# Substitutions in a minibinder designed against an ABM domain-containing protein

The target was an ABM domain-containing protein from unclassified Deltaproteobacteria.

Target sequence: MNFADQESGIYRKRGCGMIISAVRIAAGPKTRDEILAILFSAKGPTESEPACISCRIYTEPRNDKHITYEEVWRDEASLCRHLRSPHYRKVLAAMDLSSEPPEVKFSTVLRTEGMEVIQRVLGKADPVAMSWTKAAASRSDREEQDSDRGNYPEKQGGNGNDIS

Starting binder sequence: MVRIVSAHVFATDDHVTIILRYDDGRVFVIDVKVSDEEAVEELFRILKELARSSKGGGIDLREPRYTGPSNEELVRRAFEVLREA

In silico complex, binder last:
Amino acid sequence: MNFADQESGIYRKRGCGMIISAVRIAAGPKTRDEILAILFSAKGPTESEPACISCRIYTEPRNDKHITYEEVWRDEASLCRHLRSPHYRKVLAAMDLSSEPPEVKFSTVLRTEGMEVIQRVLGKADPVAMSWTKAAASRSDREEQDSDRGNYPEKQGGNGNDIS
Amino acid sequence: MVRIVSAHVFATDDHVTIILRYDDGRVFVIDVKVSDEEAVEELFRILKELARSSKGGGIDLREPRYTGPSNEELVRRAFEVLREA
Repeated sequence: MNFADQESGIYRKRGCGMIISAVRIAAGPKTRDEILAILFSAKGPTESEPACISCRIYTEPRNDKHITYEEVWRDEASLCRHLRSPHYRKVLAAMDLSSEPPEVKFSTVLRTEGMEVIQRVLGKADPVAMSWTKAAASRSDREEQDSDRGNYPEKQGGNGNDIS
Repeated sequence: MVRIVSAHVFATDDHVTIILRYDDGRVFVIDVKVSDEEAVEELFRILKELARSSKGGGIDLREPRYTGPSNEELVRRAFEVLREA
């Protein structure tokens, strides 16, 4: 009954379905350090879950009223399991310390692109883009033994810092 | 001589969760199912002992605000343990 079964319609569906969870907390001066401590204690365990692609805490230089806690998950099912976990209750505790109602967003990623977007927009007439491309090719050739690059995108319970 | 400085208490119809923050920055989470009556009683026994070892209080007690419906009785009971230990 869900459109998930129509996956045949889009060729990059394999990278599709990732969910970005963003929680933006208004940190008053008396609670900012506590909010950060709680979020850091959640970050390590969350990064260690196999389906977690990334977990990051953002602040704004010179304007530290807001803290954003971002998680990226392989799929909705993994996110839902995480939301029910004790690790996420730490995030809820941090949200409860917000001086204003926190902003919460869940975004489904249709596709992800990298440097090729910049190169496509700036074109081949840009000498800097050409230099970048040539340097990467030369480097790859020199190290062509067999570290042909591993597949780094898959989060492997990396040993991120867990603050507990 | 590490002491508890704040506690967040969450309780839904499924789970009771207590998040403790210590003065050295550590965060400790205790999470039990409401349907497991023995675990709930053990949770409150442990909580009482932790509060006593925190040298008689000063614990900043935090109520849930954005977690949706809650089991207010269990939340209140946890606060009483933390406040009166």

Every structure and effect reported here came from computational prediction rather than measurement.

## 1. Phe10Leu and Gly25Ile

With Phe10Leu in the binder's first strand and Gly25Ile in its third, predicted binding deteriorated. One substitution removed an aromatic ring, and the other put a branched side chain in place of flexible glycine. Neither this variant nor the starting binder could be placed reliably on the target, so contacts offered no explanation. The starting sequence remained the working design.

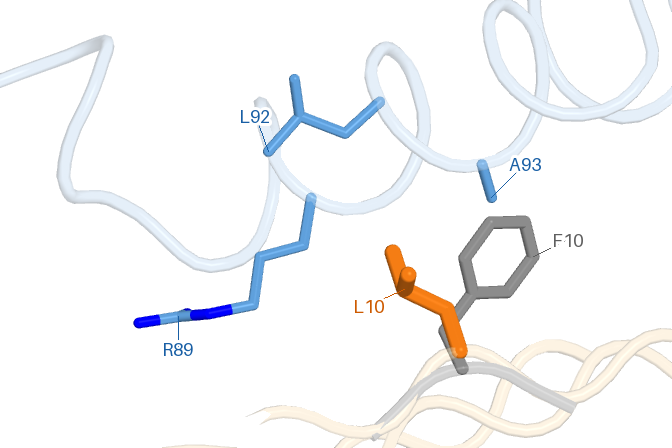
Phe10Leu near target Arg89, Leu92 and Ala93, with the earlier binder overlaid on the new pose (old side chain gray, new orange, target residues blue). Throughout, dashed lines are the polar contacts of just the one model drawn; a bond that most other predictions lack is treated as absent in the text.

## 2. Arg21Gln and Glu63Lys

Arg21Gln and Glu63Lys were together a likely setback. They neutralized a charge on the binder's second strand and reversed one in a loop. The binding mode was still uncertain, leaving the decline unexplained, and neither was kept.

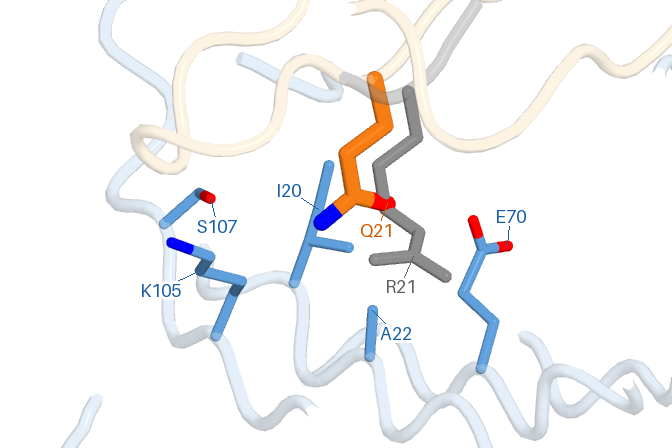
Arg21Gln with target Ile20, Ala22, Glu70, Lys105 and Ser107, the earlier binder overlaid on the new pose.

## 3. Val5Arg

Val5Arg, in the first strand, raised predicted binding relative to the working design and was carried forward. The complex now had a credible arrangement, although binder Arg5 made no consistent contact with the target in this comparison. The benefit may have been indirect, perhaps through added positive charge.

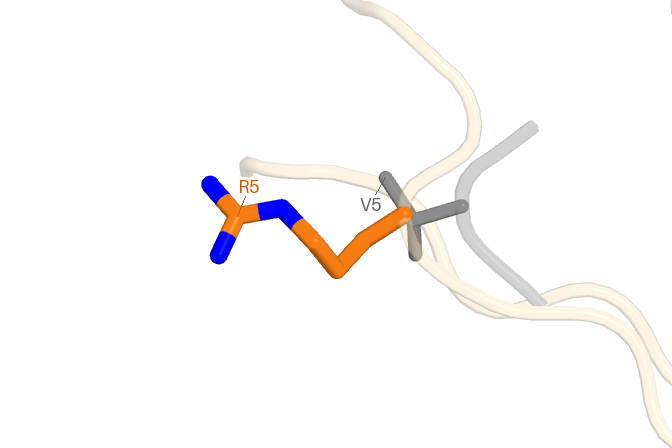
Val5Arg, with no target residue near enough to be drawn.

## 4. Asp31Asn

Asp31Asn appeared to harm predicted binding severely. In the binder's third strand, Asp31 had rested against target Pro86 and formed a salt bridge with target Arg89. Asparagine has a similar shape but no charge, and the variant lacked a well-defined placement. This working design may therefore have depended on the ion pair, and it was left unchanged.

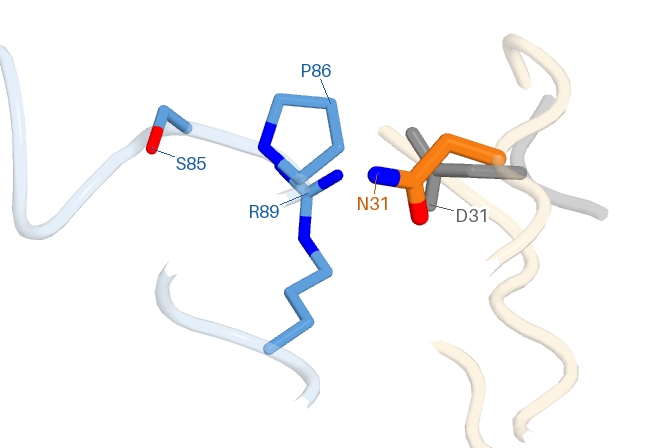
Asp31Asn overlaid on the earlier pose, beside target Ser85, Pro86 and Arg89.

## 5. Phe10Gln, Val29Ile and Tyr66Leu

After Phe10Gln, Val29Ile and Tyr66Leu, predicted affinity was greatly reduced. Binder Phe10 had touched target Leu92, and binder Val29 target Lys90. Tyr66, in a binder loop, had lain along target Asp96, Ser98, Glu100, Pro101 and Pro102, hydrogen bonding to the first three. No dependable complex emerged, and the variant was discarded. Losing two aromatic rings was a plausible cause, although the substitutions could not be separated.

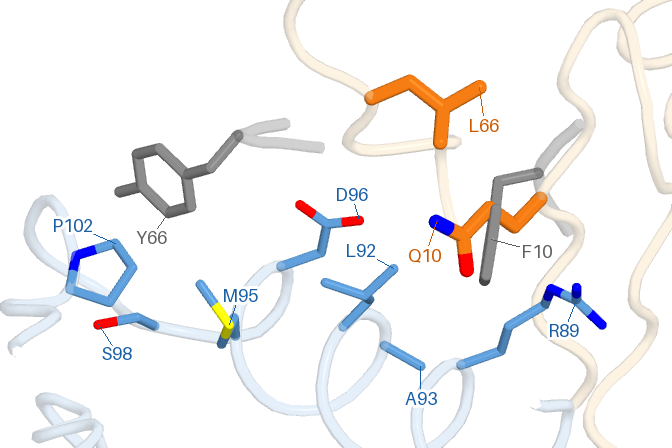
Tyr66Leu and Phe10Gln overlaid on the earlier pose, with target Arg89, Leu92, Met95, Asp96 and Pro102.

## 6. Pro64Ala and Arg65Ser

In silico, Pro64Ala and Arg65Ser lowered affinity sharply. Binder Pro64 had only grazed target Asp96, while the backbone of binder Arg65 had hydrogen bonded to it. Arg65 had also bonded to the backbone of target Ser98. The variant's position was unresolved, possibly because removing proline loosened the loop or because serine lacked arginine's reach. Both substitutions were dropped.

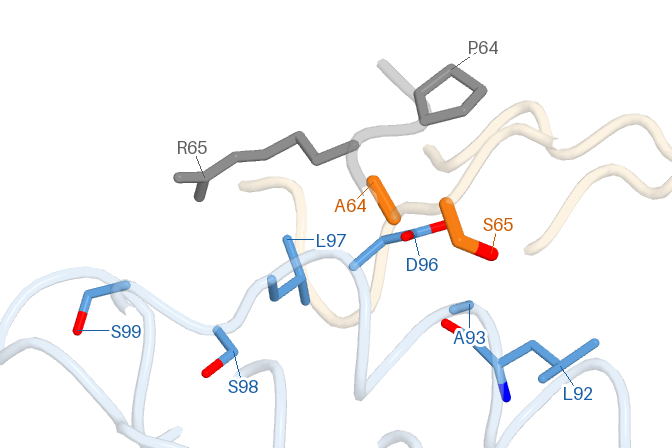
Arg65Ser and Pro64Ala overlaid on the earlier pose, near target Asp96, Leu97, Ser98 and Ser99.

## 7. Arg21Val and Asp31Asn

With Arg21Val and Asp31Asn, predicted binding improved greatly, and both entered the working design. Binder Arg21 had formed a salt bridge with target Glu34. Valine gave this up but lay against both Glu34 and Ile38 of the target helix. Binder Asn31 kept the contact with target Pro86 without the bridge to Arg89.

Elsewhere, binder His8 gained a hydrogen bond to target Glu34 and ceased touching Asp96. Binder Arg65 gained a bond to the target's Asp96 backbone, and binder Tyr66 exchanged target Ser98 and Glu100 for Met95.

Only Arg21Val distinguished this variant from the fourth, so the gain could be traced to valine. A compact nonpolar side chain, well suited to a strand, probably fitted beside target Ile38 well enough to make the Arg89 bridge dispensable.

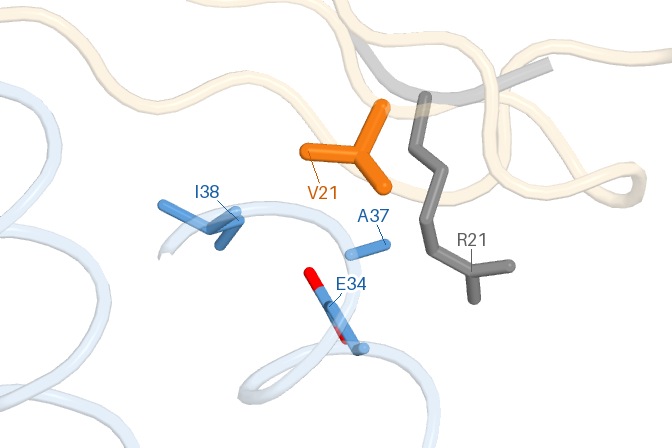
Arg21Val beside target Glu34, Ala37 and Ile38.

## 8. Arg5Met, Ser6Arg and His8Phe

Arg5Met, Ser6Arg and His8Phe, all in the first strand, were a likely improvement and were retained. Binder Arg5 had by now formed a salt bridge with target Glu34 and a hydrogen bond to the target's Lys30 backbone, whereas methionine simply leaned against Glu34. Binder Arg6 replaced serine's hydrogen bond to Glu34 with a salt bridge and also reached target Leu97, which binder Arg62 no longer touched.

Binder Phe8 lost histidine's hydrogen bond to target Glu34 but stayed against Ile38, Ala93 and Leu97. That nonpolar patch plausibly preferred a hydrocarbon ring, with Arg6 taking over the charge pairing, although no single substitution could be credited.

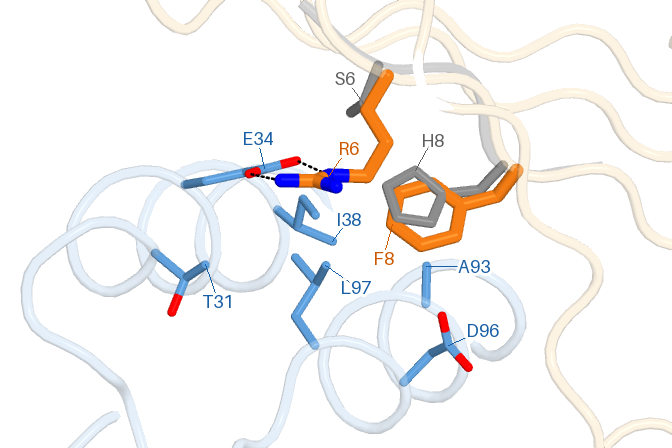
His8Phe and Ser6Arg with target Glu34, Ile38, Ala93 and Leu97.

## 9. Tyr22Lys, Arg65Lys and Val75Ile

Tyr22Lys, Arg65Lys and Val75Ile put predicted binding far below that of the working design and were not adopted. Binder positions 22, in the second strand, and 75, in the second helix, had no stable target contact before or after. Binder Arg65 had merely brushed target Asp96, and lysine lost that touch. So small a change did not explain the decline, which may have reflected a disturbance of the binder's own fold.

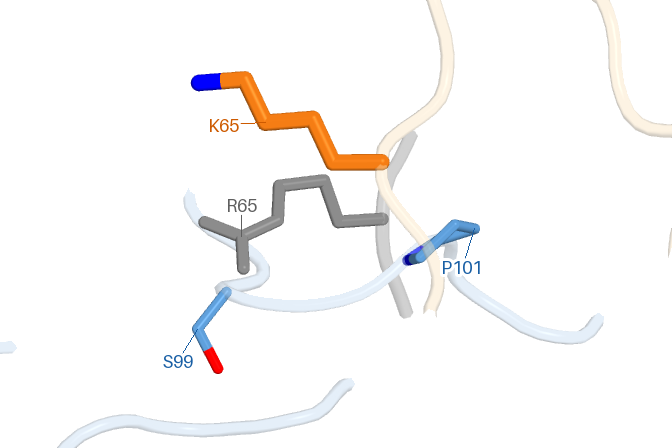
Arg65Lys near target Ser99 and Pro101, with the earlier binder overlaid on the new pose.

## 10. Arg6Lys

Arg6Lys appeared to hurt predicted binding, and arginine was kept. Like arginine, binder Lys6 touched target Glu34 and Leu97 and formed a salt bridge with Glu34, so the contacts did not account for the difference. Arginine's flat guanidinium group may have offered better packing or hydrogen bond geometry.

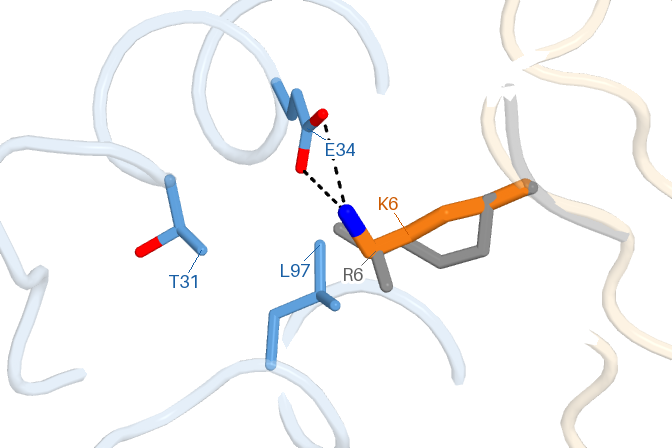
Arg6Lys beside target Thr31, Glu34 and Leu97.

## 11. Val16Leu and Val29Leu

After Val16Leu and Val29Leu, predicted affinity was much reduced. Binder position 16, in the second strand, had no lasting target contact in either form. Binder Leu29 kept valine's contact with target Lys90 and added Pro86, so lost contacts were not the explanation. Leucine favors strands less than valine and may have strained the binder's sheet. Both valines were retained.

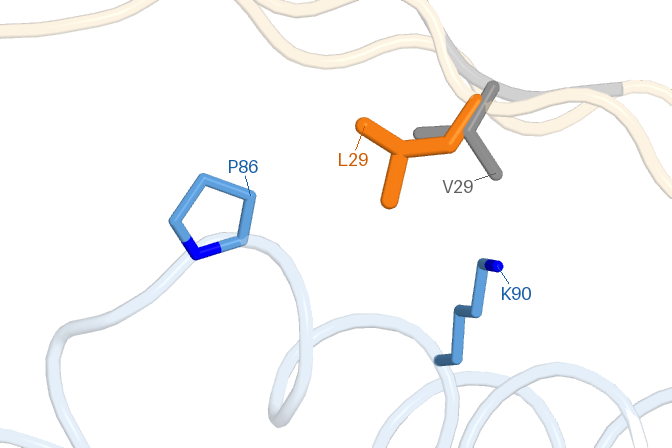
Val29Leu beside target Pro86 and Lys90.

## 12. Phe10Leu and Tyr66Trp

In silico, Phe10Leu and Tyr66Trp caused a large fall in affinity. Binder Phe10 had covered target Arg89, Leu92 and Ala93, and binder Tyr66 had rested on target Met95, Asp96 and Pro102. The variant could not be positioned with confidence and was set aside. Leucine may have filled too little of one site, or tryptophan may have crowded the other.

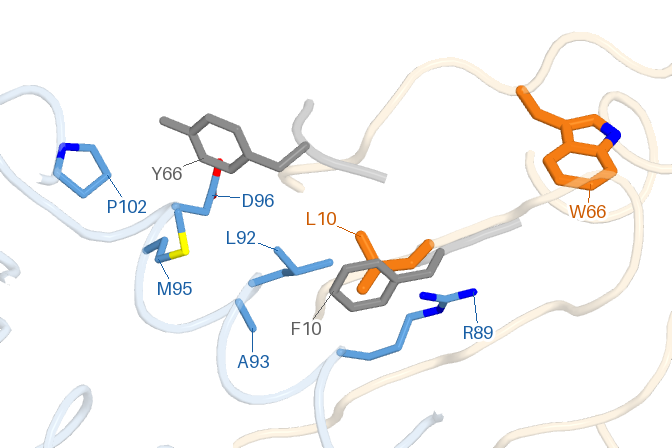
Tyr66Trp and Phe10Leu overlaid on the earlier pose, with target Arg89, Leu92, Ala93, Met95, Asp96 and Pro102.

## 13. Arg6Glu and Phe8Glu

With Arg6Glu and Phe8Glu, predicted binding deteriorated steeply, and the working design stood. No convincing complex remained. In the earlier arrangement, binder Glu6 would have faced the like charge of target Glu34, and binder Glu8 would have buried a carboxylate against target Ile38, Ala93 and Leu97. Either mismatch could have been responsible.

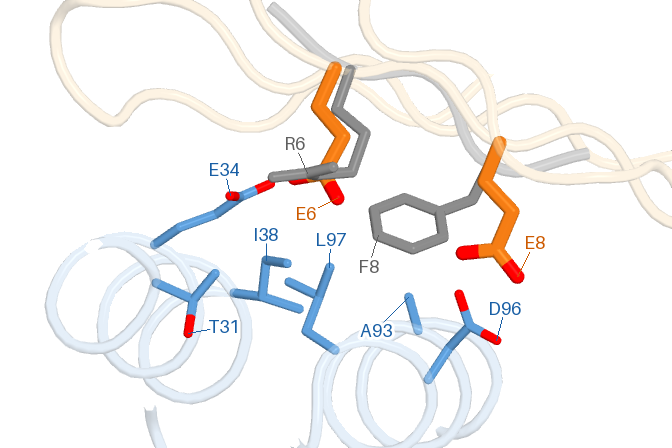
Phe8Glu and Arg6Glu overlaid on the earlier pose, with target Glu34, Ile38, Ala93 and Leu97.

## 14. Arg6Thr and Thr12Asp

Arg6Thr and Thr12Asp were likely a major setback and were not kept. Binder Thr6 hydrogen bonded to target Glu34 but lost arginine's salt bridge and its contact with target Leu97. Binder loop position 12, previously without a persistent contact, gained a salt bridge to target Arg89, and the binder shifted. The new ion pair may have failed to compensate for arginine, or may itself have drawn the binder out of place.

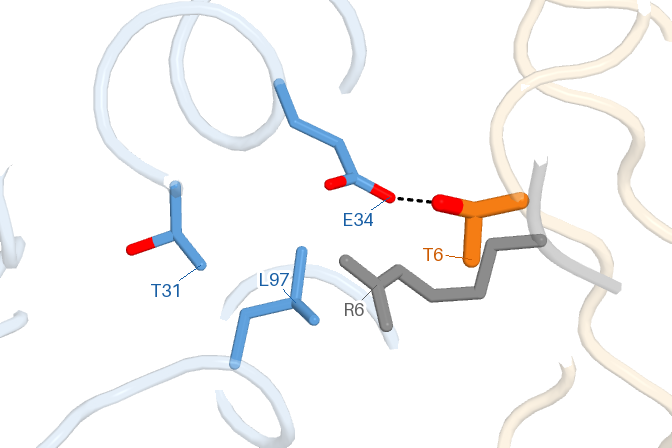
Arg6Thr beside target Thr31, Glu34 and Leu97.

## 15. Arg6Trp and Tyr66Thr

Arg6Trp and Tyr66Thr left predicted binding well below that of the working design, which was again retained. The variant had no trustworthy placement. Tryptophan at binder position 6 could not form a salt bridge with target Glu34, and threonine at position 66 was probably too short to span target Met95, Asp96 and Pro102.

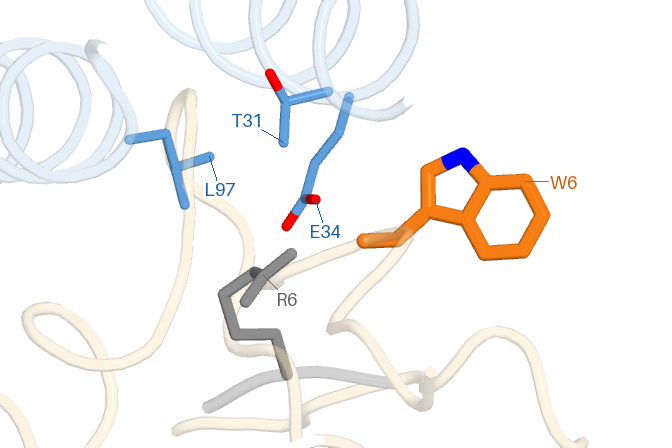
Arg6Trp overlaid on the earlier pose, beside target Thr31, Glu34 and Leu97.

## 16. Arg6Val, Phe8Tyr and Phe10Trp

Arg6Val, Phe8Tyr and Phe10Trp appeared to damage predicted binding heavily and were rejected. The binding mode again became uncertain. Valine removed the charge facing target Glu34, tyrosine brought a hydroxyl toward the nonpolar patch around target Ile38, and tryptophan added bulk near target Leu92. Any of these could have contributed, so the larger rings were not shown to be harmful on their own.

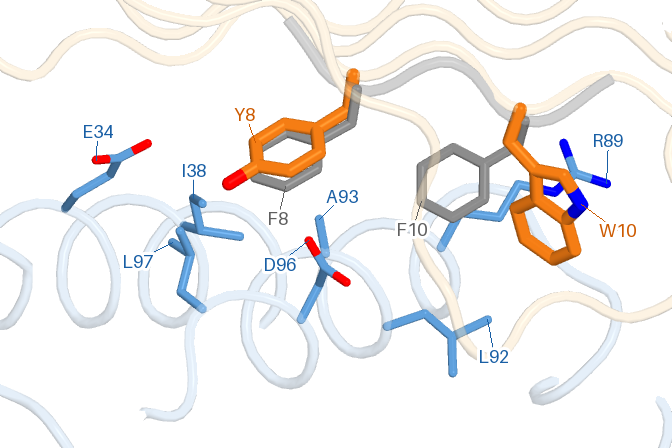
Phe8Tyr and Phe10Trp with target Ile38, Arg89, Leu92, Ala93 and Leu97.

## 17. Phe10Leu and Pro64Gln

After Phe10Leu and Pro64Gln, predicted affinity was sharply reduced. Binder Leu10 retained target Arg89 but lost Leu92 and Ala93. Binder Gln64 left proline's partner, target Asp96, to touch Leu92 and hydrogen bond to the Arg89 backbone. The binder moved, breaking its Arg62 salt bridge to target Asp96 and its Tyr66 contact with target Pro102. The loop may have slid toward space vacated by phenylalanine. Neither substitution was carried forward.

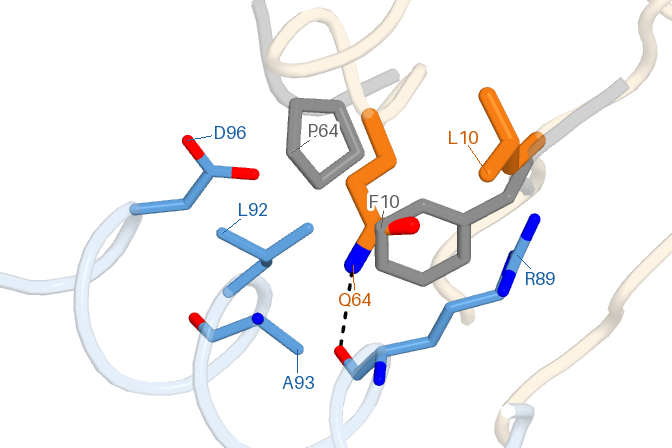
Pro64Gln and Phe10Leu with target Arg89, Leu92, Ala93 and Asp96.

## 18. Phe8Met and Phe10Met

In silico, Phe8Met and Phe10Met lowered affinity substantially, and both phenylalanines stayed. The binder shifted, with its Met8 keeping target Ala93 and Leu97 but losing Ile38, and its Met10 keeping only Ala93. Hydrophobicity alone seemed insufficient, probably because flexible chains covered these surfaces less well than broad, rigid rings.

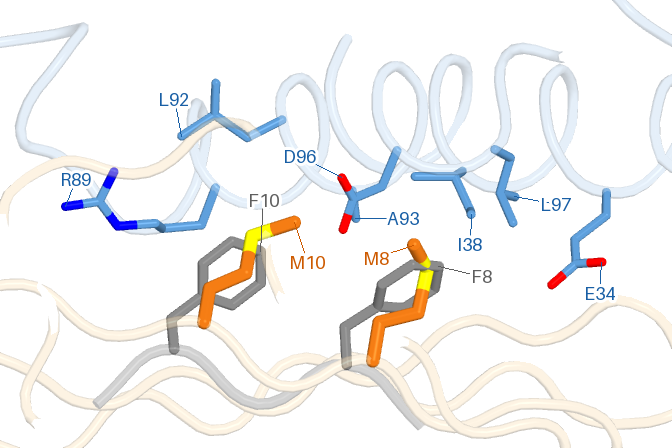
Phe8Met and Phe10Met with target Ile38, Arg89, Leu92, Ala93 and Leu97.

## The final design and the target's preferences

The eighth variant was the best overall, with a confidently modelled interface and far better predicted binding than the start. It carried Val5Met, Ser6Arg, His8Phe, Arg21Val and Asp31Asn.

Final binder sequence: MVRIMRAFVFATDDHVTIILVYDDGRVFVINVKVSDEEAVEELFRILKELARSSKGGGIDLREPRYTGPSNEELVRRAFEVLREA

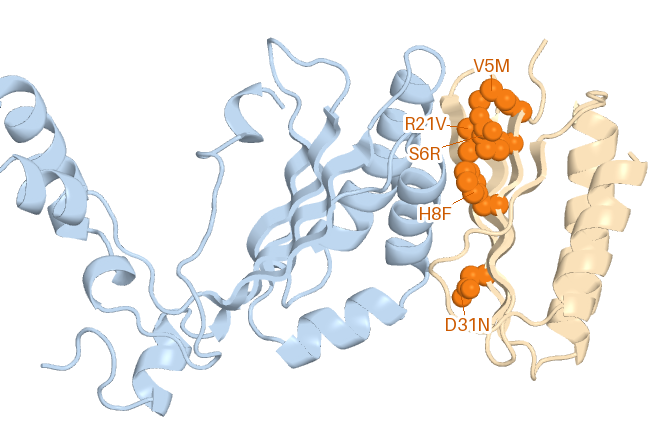
The final complex, with the target pale blue, the binder pale orange and side chains that differ from the start as orange spheres.

The predictions favored a largely nonpolar binder sheet laid across the target's helices. Phenylalanine suited binder position 8, against target Ile38, Ala93 and Leu97, and position 10, against target Arg89, Leu92 and Ala93. Valine at binder position 21, beside target Glu34 and Ile38, gave the clearest gain attributable to one residue. Around these, binder Val27 met target Ala37, Ile38 and Ser41, while binder Thr17, Ile19, Val29 and Asn31 covered target Pro86, Arg89 and Lys90.

Positive charges flanked this center. Target Glu34 paired with binder position 6, where arginine was preferred even to lysine, and also touched binder Met5. Target Asp96 paired with binder Arg62. In the adjoining binder loop, the predictions favored keeping Pro64 against target Asp96 and Tyr66 against target Met95, Asp96 and Pro102.

They argued against acidic or uncharged residues at binder position 6, replacing either phenylalanine or Tyr66, loosening the loop at Pro64, and enlarging the valines at 16 and 29. Most of these warnings came from combined substitutions and remained tentative for any one position. The predictions also discouraged adding contacts at the expense of fit, since new polar bonds to target Arg89 came with a displaced binder and much weaker predicted binding.